# Substitutions in a minibinder against a thioesterase domain-containing protein

The target is a thioesterase domain-containing protein from Pseudomonadota.

Target sequence: MPSDKLTQAQLDHILNTDAPFSAHYGFIVEEFDKGTATIRLPYDTRHIRPGGTISGPAMFALADFGMYVAVMGAIGPVALAVTTNMTIDFLRKPAERDLIADVRLIKLGKRLAIGRVEIRAEGEDDMCAHVTGTYSIPPQ

Starting binder: HYNLSKEQLREIRKAFFEFMMRKLEEAEREHERRVREGEVSDDAAWSFTFSVDFEEWLEKYLSQ

The predicted pose of the binder on its target:
């Protein structure tokens, strides 16, 4: 089976049509491949809790978006691929910087993808959040 | 079993995303309450788990 990697232009088109709600967050896909992705969440007042840190909901959205990108990198566009199970551990307050999510699928099956997301403030070695999730892939 | 247009699929994804976000927002508010009331430290780690049967959720969503 020849499986060409999605181009950035193809990915951008799919995201604009299938996930327009993500525009609110301004996610930037910095790198993606089959089953991996690196996503930036810009530090923006719309996602900031009182006290100046990016909110848990924004970090959850970042992880969910990243999982979607990694799945599409592996199997191409999917219409109703959604997270059905996710655990997010908020380990420490993020520094007041952009957040970087590193996404890796650890299992890709026919109907399910299981992945891990590590979220770090830019320039920090330690994760501020760790995510494990299951993404449902409906039959096409 | 559903024969959905592209526009319906976008709306379903958006609605499901908003459902997930509402659940986490509720959990974060509760965590913040516990911090304010001194039940946990401001820098304590905490976790949120979301789990849903999507087909069941979708059936309810479409019946509204």
């Amino acid at each position: 089976m020849p499986s060409d990697k999605l181009t950035q232009a193809q990915l951008d088109h799919i995201l604009n049509t299938d996930a327009p709600f993500s525009a609110h967050y301004g996610f930037i896909v910095e790198e993606f491949d089959k089953g991996t992705a690196t996503i930036r969440l810009p530090y923006d007042t719309r996602h900031i809790r009182p006290g100046g840190t990016i909110s848990g909901p924004a970090m959850f959205a970042l992880a969910d978006f990243g999982m979607y990108v990694a799945v599409m990198g592996a199997i191409g566009p999917v219409a109703l691929a959604v997270t059905t199970n996710m655990t997010i551990d908020f380990l420490r307050k993020p520094a007041e910087r952009d957040l970087i999510a590193d996404v890796r699928l650890i299992k890709l099956g026919k109907r399910l993808a299981i992945g891990r997301v590590e979220i770090r403030a830019e320039g920090e070695d330690d994760m501020c959040a760790h995510v494990t999730g299951t993404y449902s892939i409906p039959p096409q | 079993h559903y024969n959905l247009s592209k526009e319906q699929l976008r709306e379903i994804r958006k609605a499901f995303f908003e459902f997930m976000m509402r659940k986490l927002e509720e959990a974060e508010r509760e965590h913040e309450r516990r911090v304010r009331e001194g039940e946990v430290s401001d820098d304590a780690a905490w976790s949120f788990t979301f789990s849903v049967d999507f087909e069941e959720w979708l059936e309810k969503y479409l019946s509204q």

All structures and outcomes here are computed predictions, untested by experiment.

## Design 1: F48W

Problem: F48, on the binder's strand, rests against target F60 and I88 and pairs with the I88 backbone. Claim: F48W is predicted to bind better than the starting design. Agree or disagree?

Solution: Disagree; predicted binding is about equal, so F48 stays. Tryptophan makes the same contacts, suggesting that the larger ring fits but adds little.

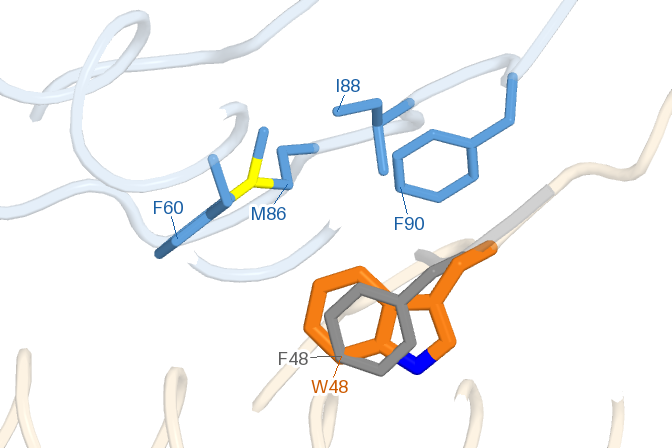
F48W beside target F60, I88 and F90, with the old side chain gray, the new one orange and target residues blue. Dashes in these pictures mark polar contacts in a single prediction; the description keeps to bonds found in a majority of the models.

## Design 2: F17I

Problem: F17, in the binder's first helix, contacts target F21, Y25 and A61. What would you expect from F17I?

Solution: Expect roughly unchanged binding; F17 stays. Isoleucine meets target P20 and F21, so a branched hydrophobic side chain apparently serves too.

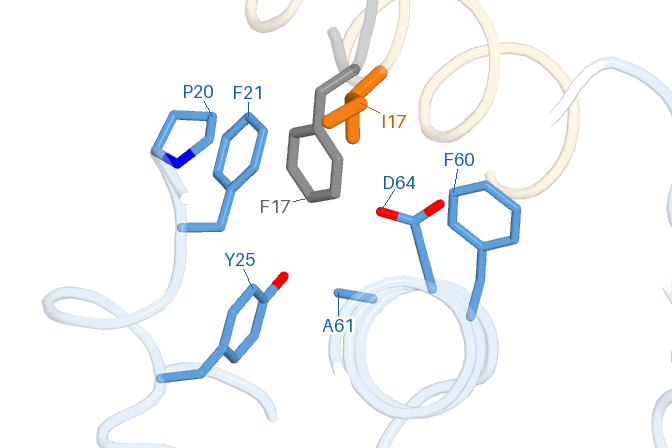
F17I near target P20, F21, Y25 and A61.

## Design 3: R13Q + M20S

Problem: In the binder's first helix, R13 hydrogen-bonds to the backbone of target D18 and A81 and touches Y68, while M20 meets target F60. Does R13Q + M20S strengthen the predicted hold?

Solution: No, predicted binding stays roughly where it was, and neither is kept. Glutamine retains the bond to target A81 and touches L80, while serine still reaches F60, which may be enough.

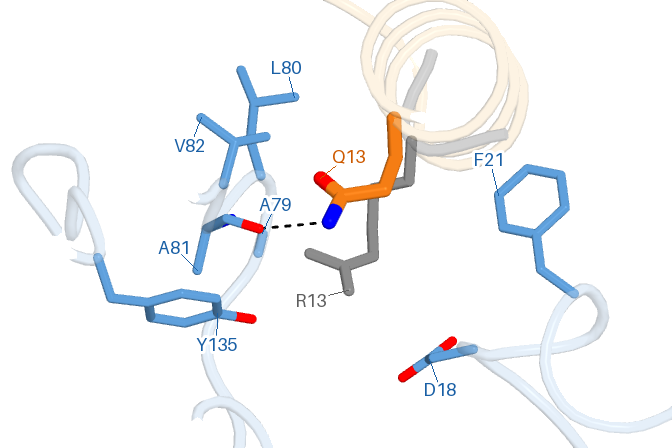
R13Q near target D18, L80 and A81.

## Design 4: L9E + S51D

Problem: Binder L9, in the first helix, touches target L80; S51, on the binder's strand, hydrogen-bonds to target N85. Claim: L9E + S51D improves predicted binding. Agree or disagree?

Solution: Agree, it is predicted to bind better and becomes the best design so far. Binder E9 still touches target L80, now joined by binder I12, while aspartate loses the hydrogen bond. These contacts do not clearly explain the gain, and neither substitution can be credited alone.

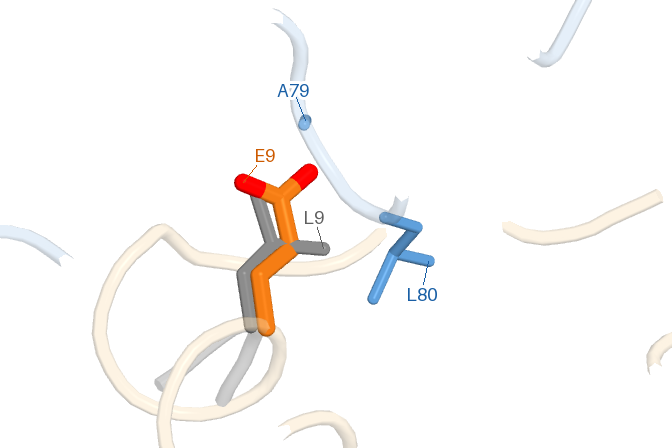
L9E beside target A79 and L80.

## Design 5: L24Y

Problem: L24, in the binder's first helix, lies against target P57, F60 and F90. What would you expect from L24Y?

Solution: Expect stronger binding, probably; L24Y is carried forward. Tyrosine keeps those partners and adds target G56. Its ring may fit well against this patch of proline and aromatic side chains.

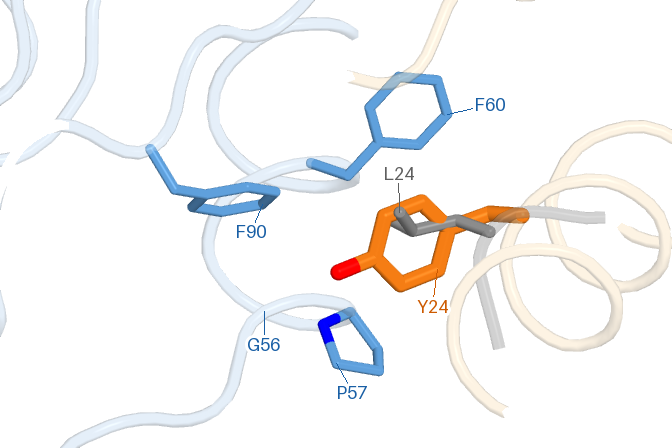
L24Y among target G56, P57, F60 and F90.

## Design 6: F50S

Problem: F50, on the binder's strand, touches target T83 and pairs with the M86 backbone. Does F50S strengthen the predicted hold?

Solution: No, predicted binding gets far weaker, so F50 stays. Serine keeps the pairing and adds a backbone hydrogen bond to target N85, which suggests that backbone bonds cannot replace the ring's packing.

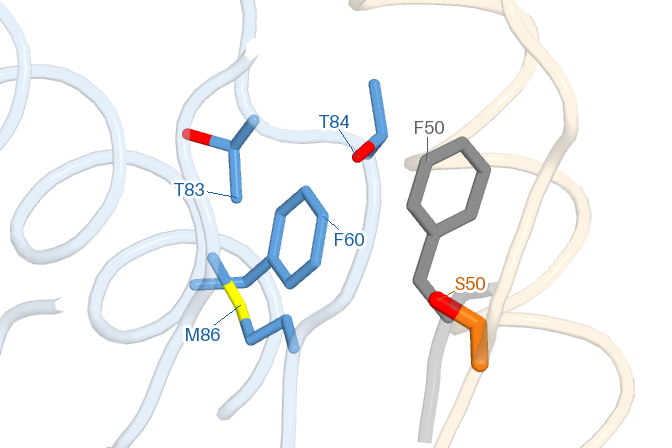
F50S near target F60, T83, T84 and M86.

## Design 7: E9Q + A45L

Problem: Binder E9 contacts target A79 and L80 from the first helix; A45, in a binder loop, grazes target F90. Claim: E9Q + A45L is predicted to beat the best design so far. Agree or disagree?

Solution: Disagree; the prediction is about equal, and neither is kept. Glutamine holds the same partners and leucine reaches target L91. The charge at binder position 9 seems dispensable.

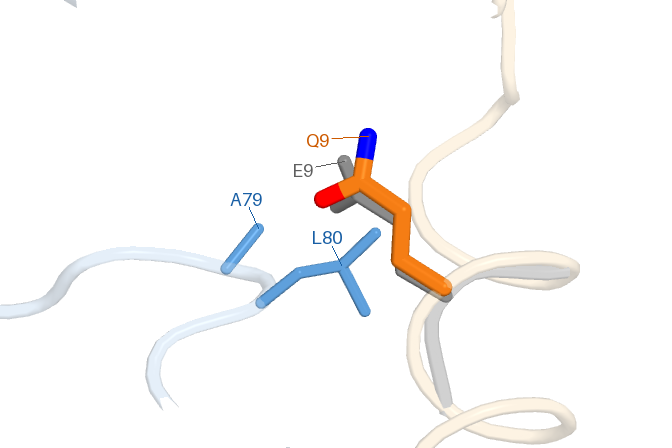
E9Q beside target A79 and L80.

## Design 8: F16Y + Y24P

Problem: In the binder's first helix, F16 touches target V82 and T83, and Y24 touches target G56, P57, F60 and F90. What would you expect from F16Y + Y24P?

Solution: Expect stronger binding, probably; both are carried forward. Binder Y16 stays against target V82 and hydrogen-bonds to the T83 backbone, while proline keeps only target P57 and F60. Proline usually strains a helix, yet is accommodated here. The new hydroxyl may help, but its effect is not isolated.

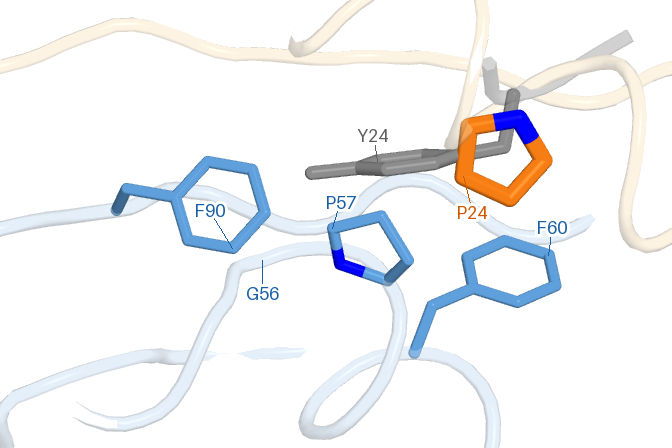
Y24P among target G56, P57, F60 and F90.

## Design 9: I12K + E32S

Problem: In the binder's first helix, I12 rests on target L80, and E32 forms a salt bridge with target R49. Does I12K + E32S strengthen the predicted hold?

Solution: No, predicted binding gets weaker, and the pair is dropped. Neither new residue makes lasting contact with the target. Losing the hydrophobic contact, the salt bridge or both could be responsible.

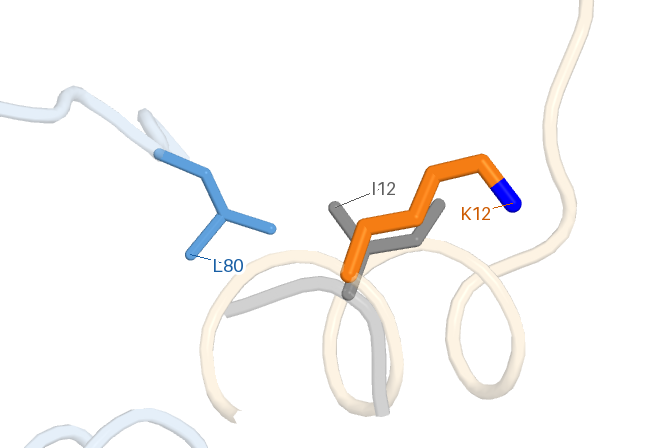
I12K beside target L80.

## Design 10: P24L

Problem: P24, in the binder's first helix, touches target P57 and F60. Claim: P24L is predicted to bind better than the best design so far. Agree or disagree?

Solution: Disagree; it is predicted to bind worse, so P24 stays. Leucine adds target F90, but binder M20 loses target D64, and binder F50 loses target F60 and T84. Position 24 may matter partly through how it seats the rest of the binder.

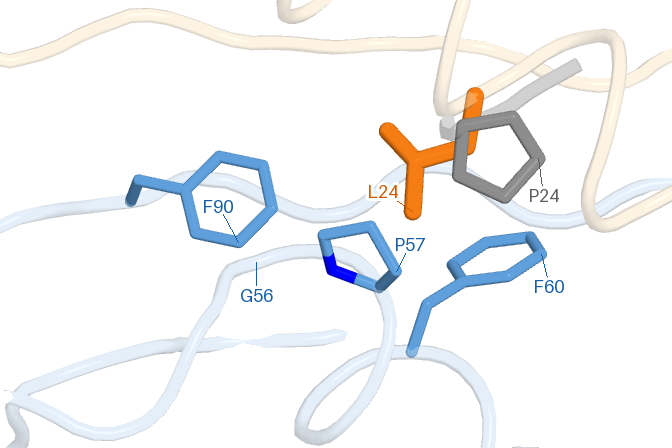
P24L among target P57, F60 and F90.

## Design 11: F17Q + E32F

Problem: In the binder's first helix, F17 contacts target F21 and Y25, and E32 pairs with target R49. What would you expect from F17Q + E32F?

Solution: Expect much weaker binding; neither is kept. The binder shifts on the target. Glutamine bonds to the backbone of target D18 and touches P20, while phenylalanine only brushes R49. Lost hydrophobic packing and the lost salt bridge may both contribute.

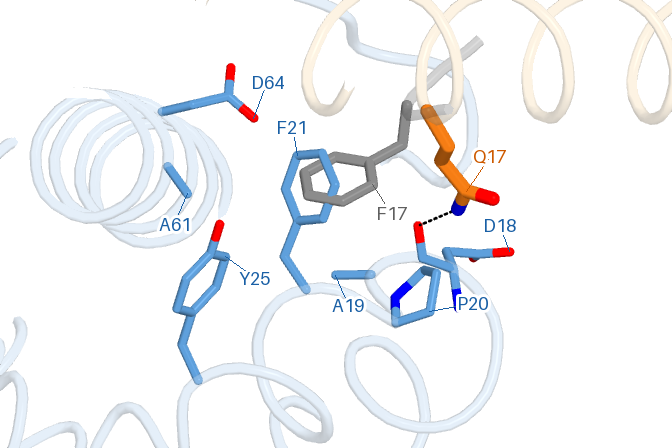
F17Q near target D18, P20, F21 and Y25.

## Design 12: M20Y

Problem: M20, in the binder's first helix, sits against target F60, D64 and T83. Does M20Y strengthen the predicted hold?

Solution: No, predicted binding weakens, so M20 stays. Tyrosine keeps target F60 and hydrogen-bonds to D64 but loses T83, and binder F17 and F54 lose some packing. The rigid ring may crowd a site that accepts methionine or serine.

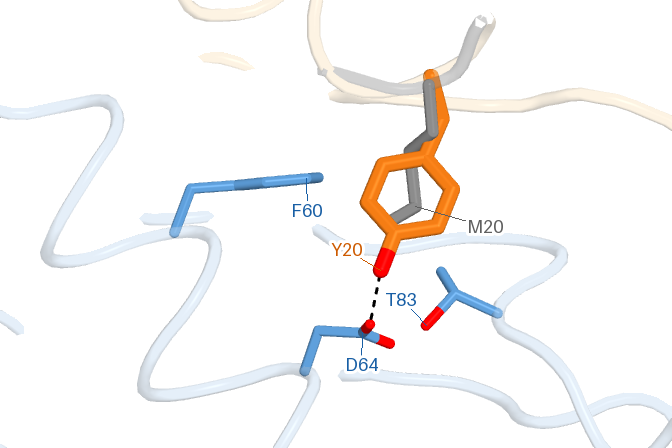
M20Y among target F60, D64 and T83.

## Design 13: F17I + V52E

Problem: Binder F17 contacts target F21 and Y25 from the first helix; V52, on the binder's strand, bonds through its backbone to target T84. Claim: F17I + V52E improves predicted binding. Agree or disagree?

Solution: Disagree; the prediction is about equal, and neither is kept. Isoleucine again retains target F21. Glutamate preserves the bonds to target T84, probably because they need only its backbone.

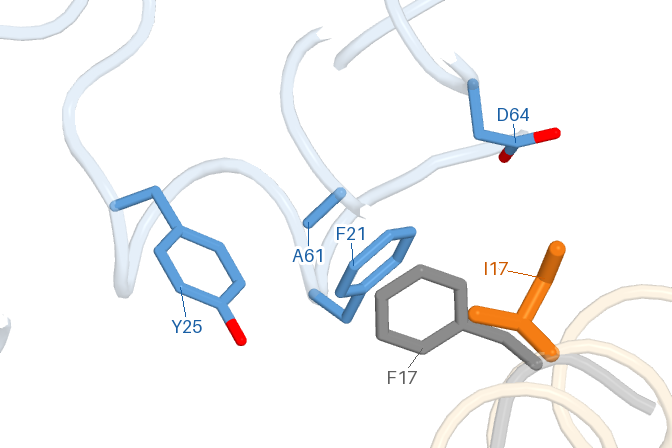
F17I near target F21, Y25, A61 and D64.

## Design 14: F48Y + D51E

Problem: On the binder's strand, F48 lies against target F60 and I88, and D51 skims target T84 and N85. What would you expect from F48Y + D51E?

Solution: Expect weaker binding, likely; the pair is dropped. Contacts at both positions are unchanged and do not explain this. A hydroxyl in a hydrophobic site could be costly, as could binder R10 losing its bonds to target T17 and D18.

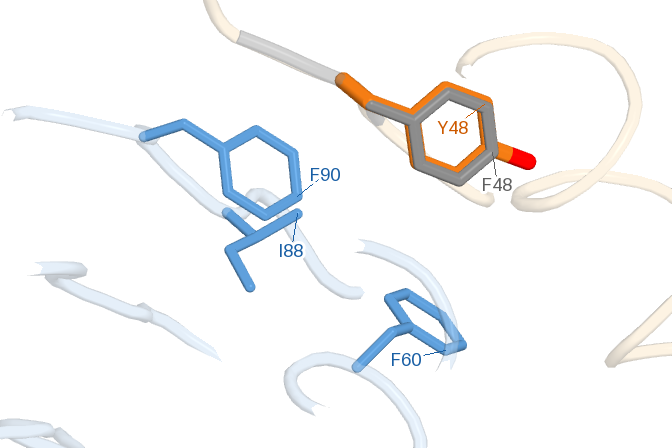
F48Y beside target F60, I88 and F90.

## Design 15: E32D + T49G

Problem: Binder E32, in the first helix, pairs with target R49; T49, on the binder's strand, hydrogen-bonds to target T87. Does E32D + T49G strengthen the predicted hold?

Solution: No, predicted binding gets weaker, and neither is kept. Aspartate preserves the salt bridge, whereas glycine loses the hydrogen bond and may loosen the strand. T49G is the likelier cause, though it is not tested alone.

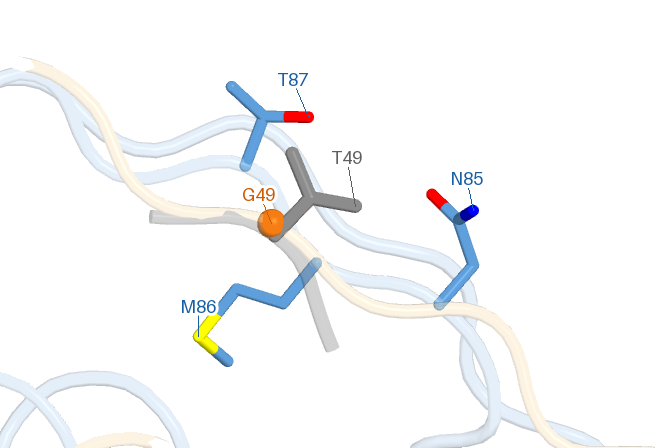
T49G alongside target N85, M86 and T87.

## Design 16: R10S + E55A

Problem: R10, in the binder's first helix, bonds to the backbone of target T17 and forms a salt bridge with D18. E55, in its second helix, pairs with target R111. Claim: R10S + E55A improves predicted binding. Agree or disagree?

Solution: Disagree; predicted binding is about equal, and neither is kept. Serine retains the bond to target T17, but both salt bridges vanish, suggesting that they contribute little.

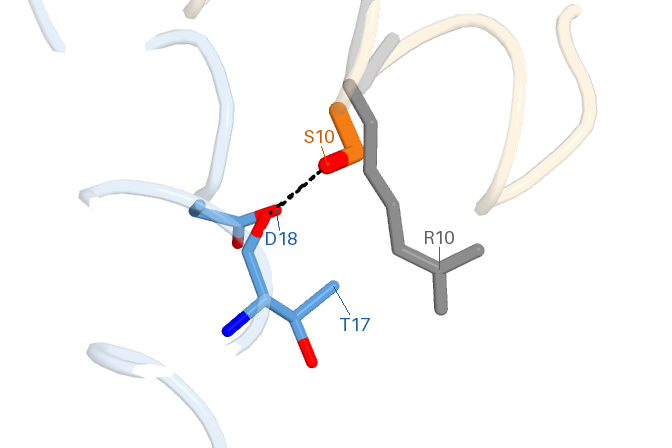
R10S beside target T17 and D18.

## Design 17: E28I

Problem: E28, in the binder's first helix, touches target R49 and P57 and hydrogen-bonds to the G56 backbone. What would you expect from E28I?

Solution: Expect weaker binding, likely; E28 stays. Isoleucine contacts target G56, P57 and F90, but its side chain cannot hydrogen-bond, and binder P24 loses target P57. The new packing apparently fails to compensate.

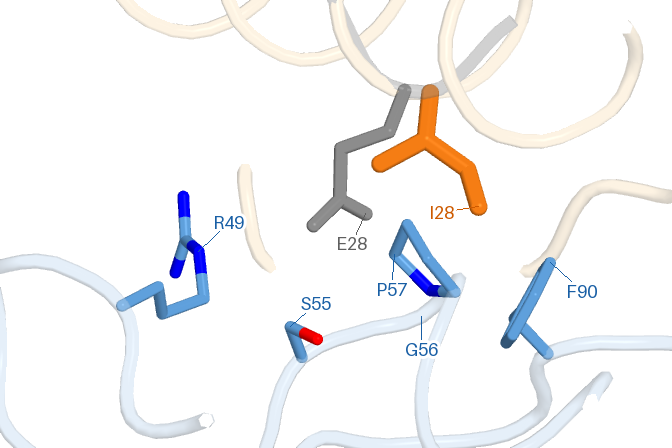
E28I near target R49, G56, P57 and F90.

## L9E + F16Y + L24P + S51D

Design 8 is the best overall. It carries these four substitutions relative to the start and is predicted to bind far better.

Final binder: HYNLSKEQEREIRKAYFEFMMRKPEEAEREHERRVREGEVSDDAAWSFTFDVDFEEWLEKYLSQ

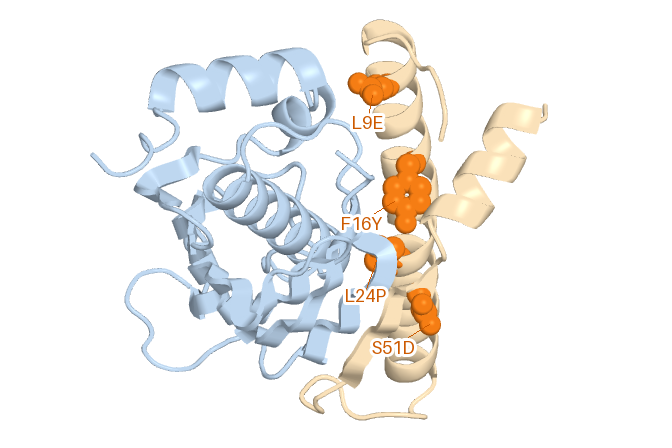
The final complex, with the target pale blue, the binder pale orange and side chains that differ from the start as orange spheres.

## What this target wants from a binder

The predictions favor a binder strand paired with target T84, M86, I88 and F90, beside a helix covering target F21, P57, F60 and V82.

On the binder's strand, the clearest preference is for phenylalanine over serine at 50. Position 48 accepts phenylalanine or tryptophan, and a hydrogen-bonding threonine probably helps at 49.

On the binder's helix, the predictions favor a hydrophobic residue at 17, flexible methionine over tyrosine at 20, proline or tyrosine over leucine at 24, and a hydrogen-bonding glutamate at 28. Support for binder E9, I12, Y16, D51 and an acid at 32 comes only from paired substitutions.

The predictions argue against stripping hydrophobic side chains from the interface, putting glycine in the strand, and trading the hydrogen bond to target G56 for hydrophobic contact.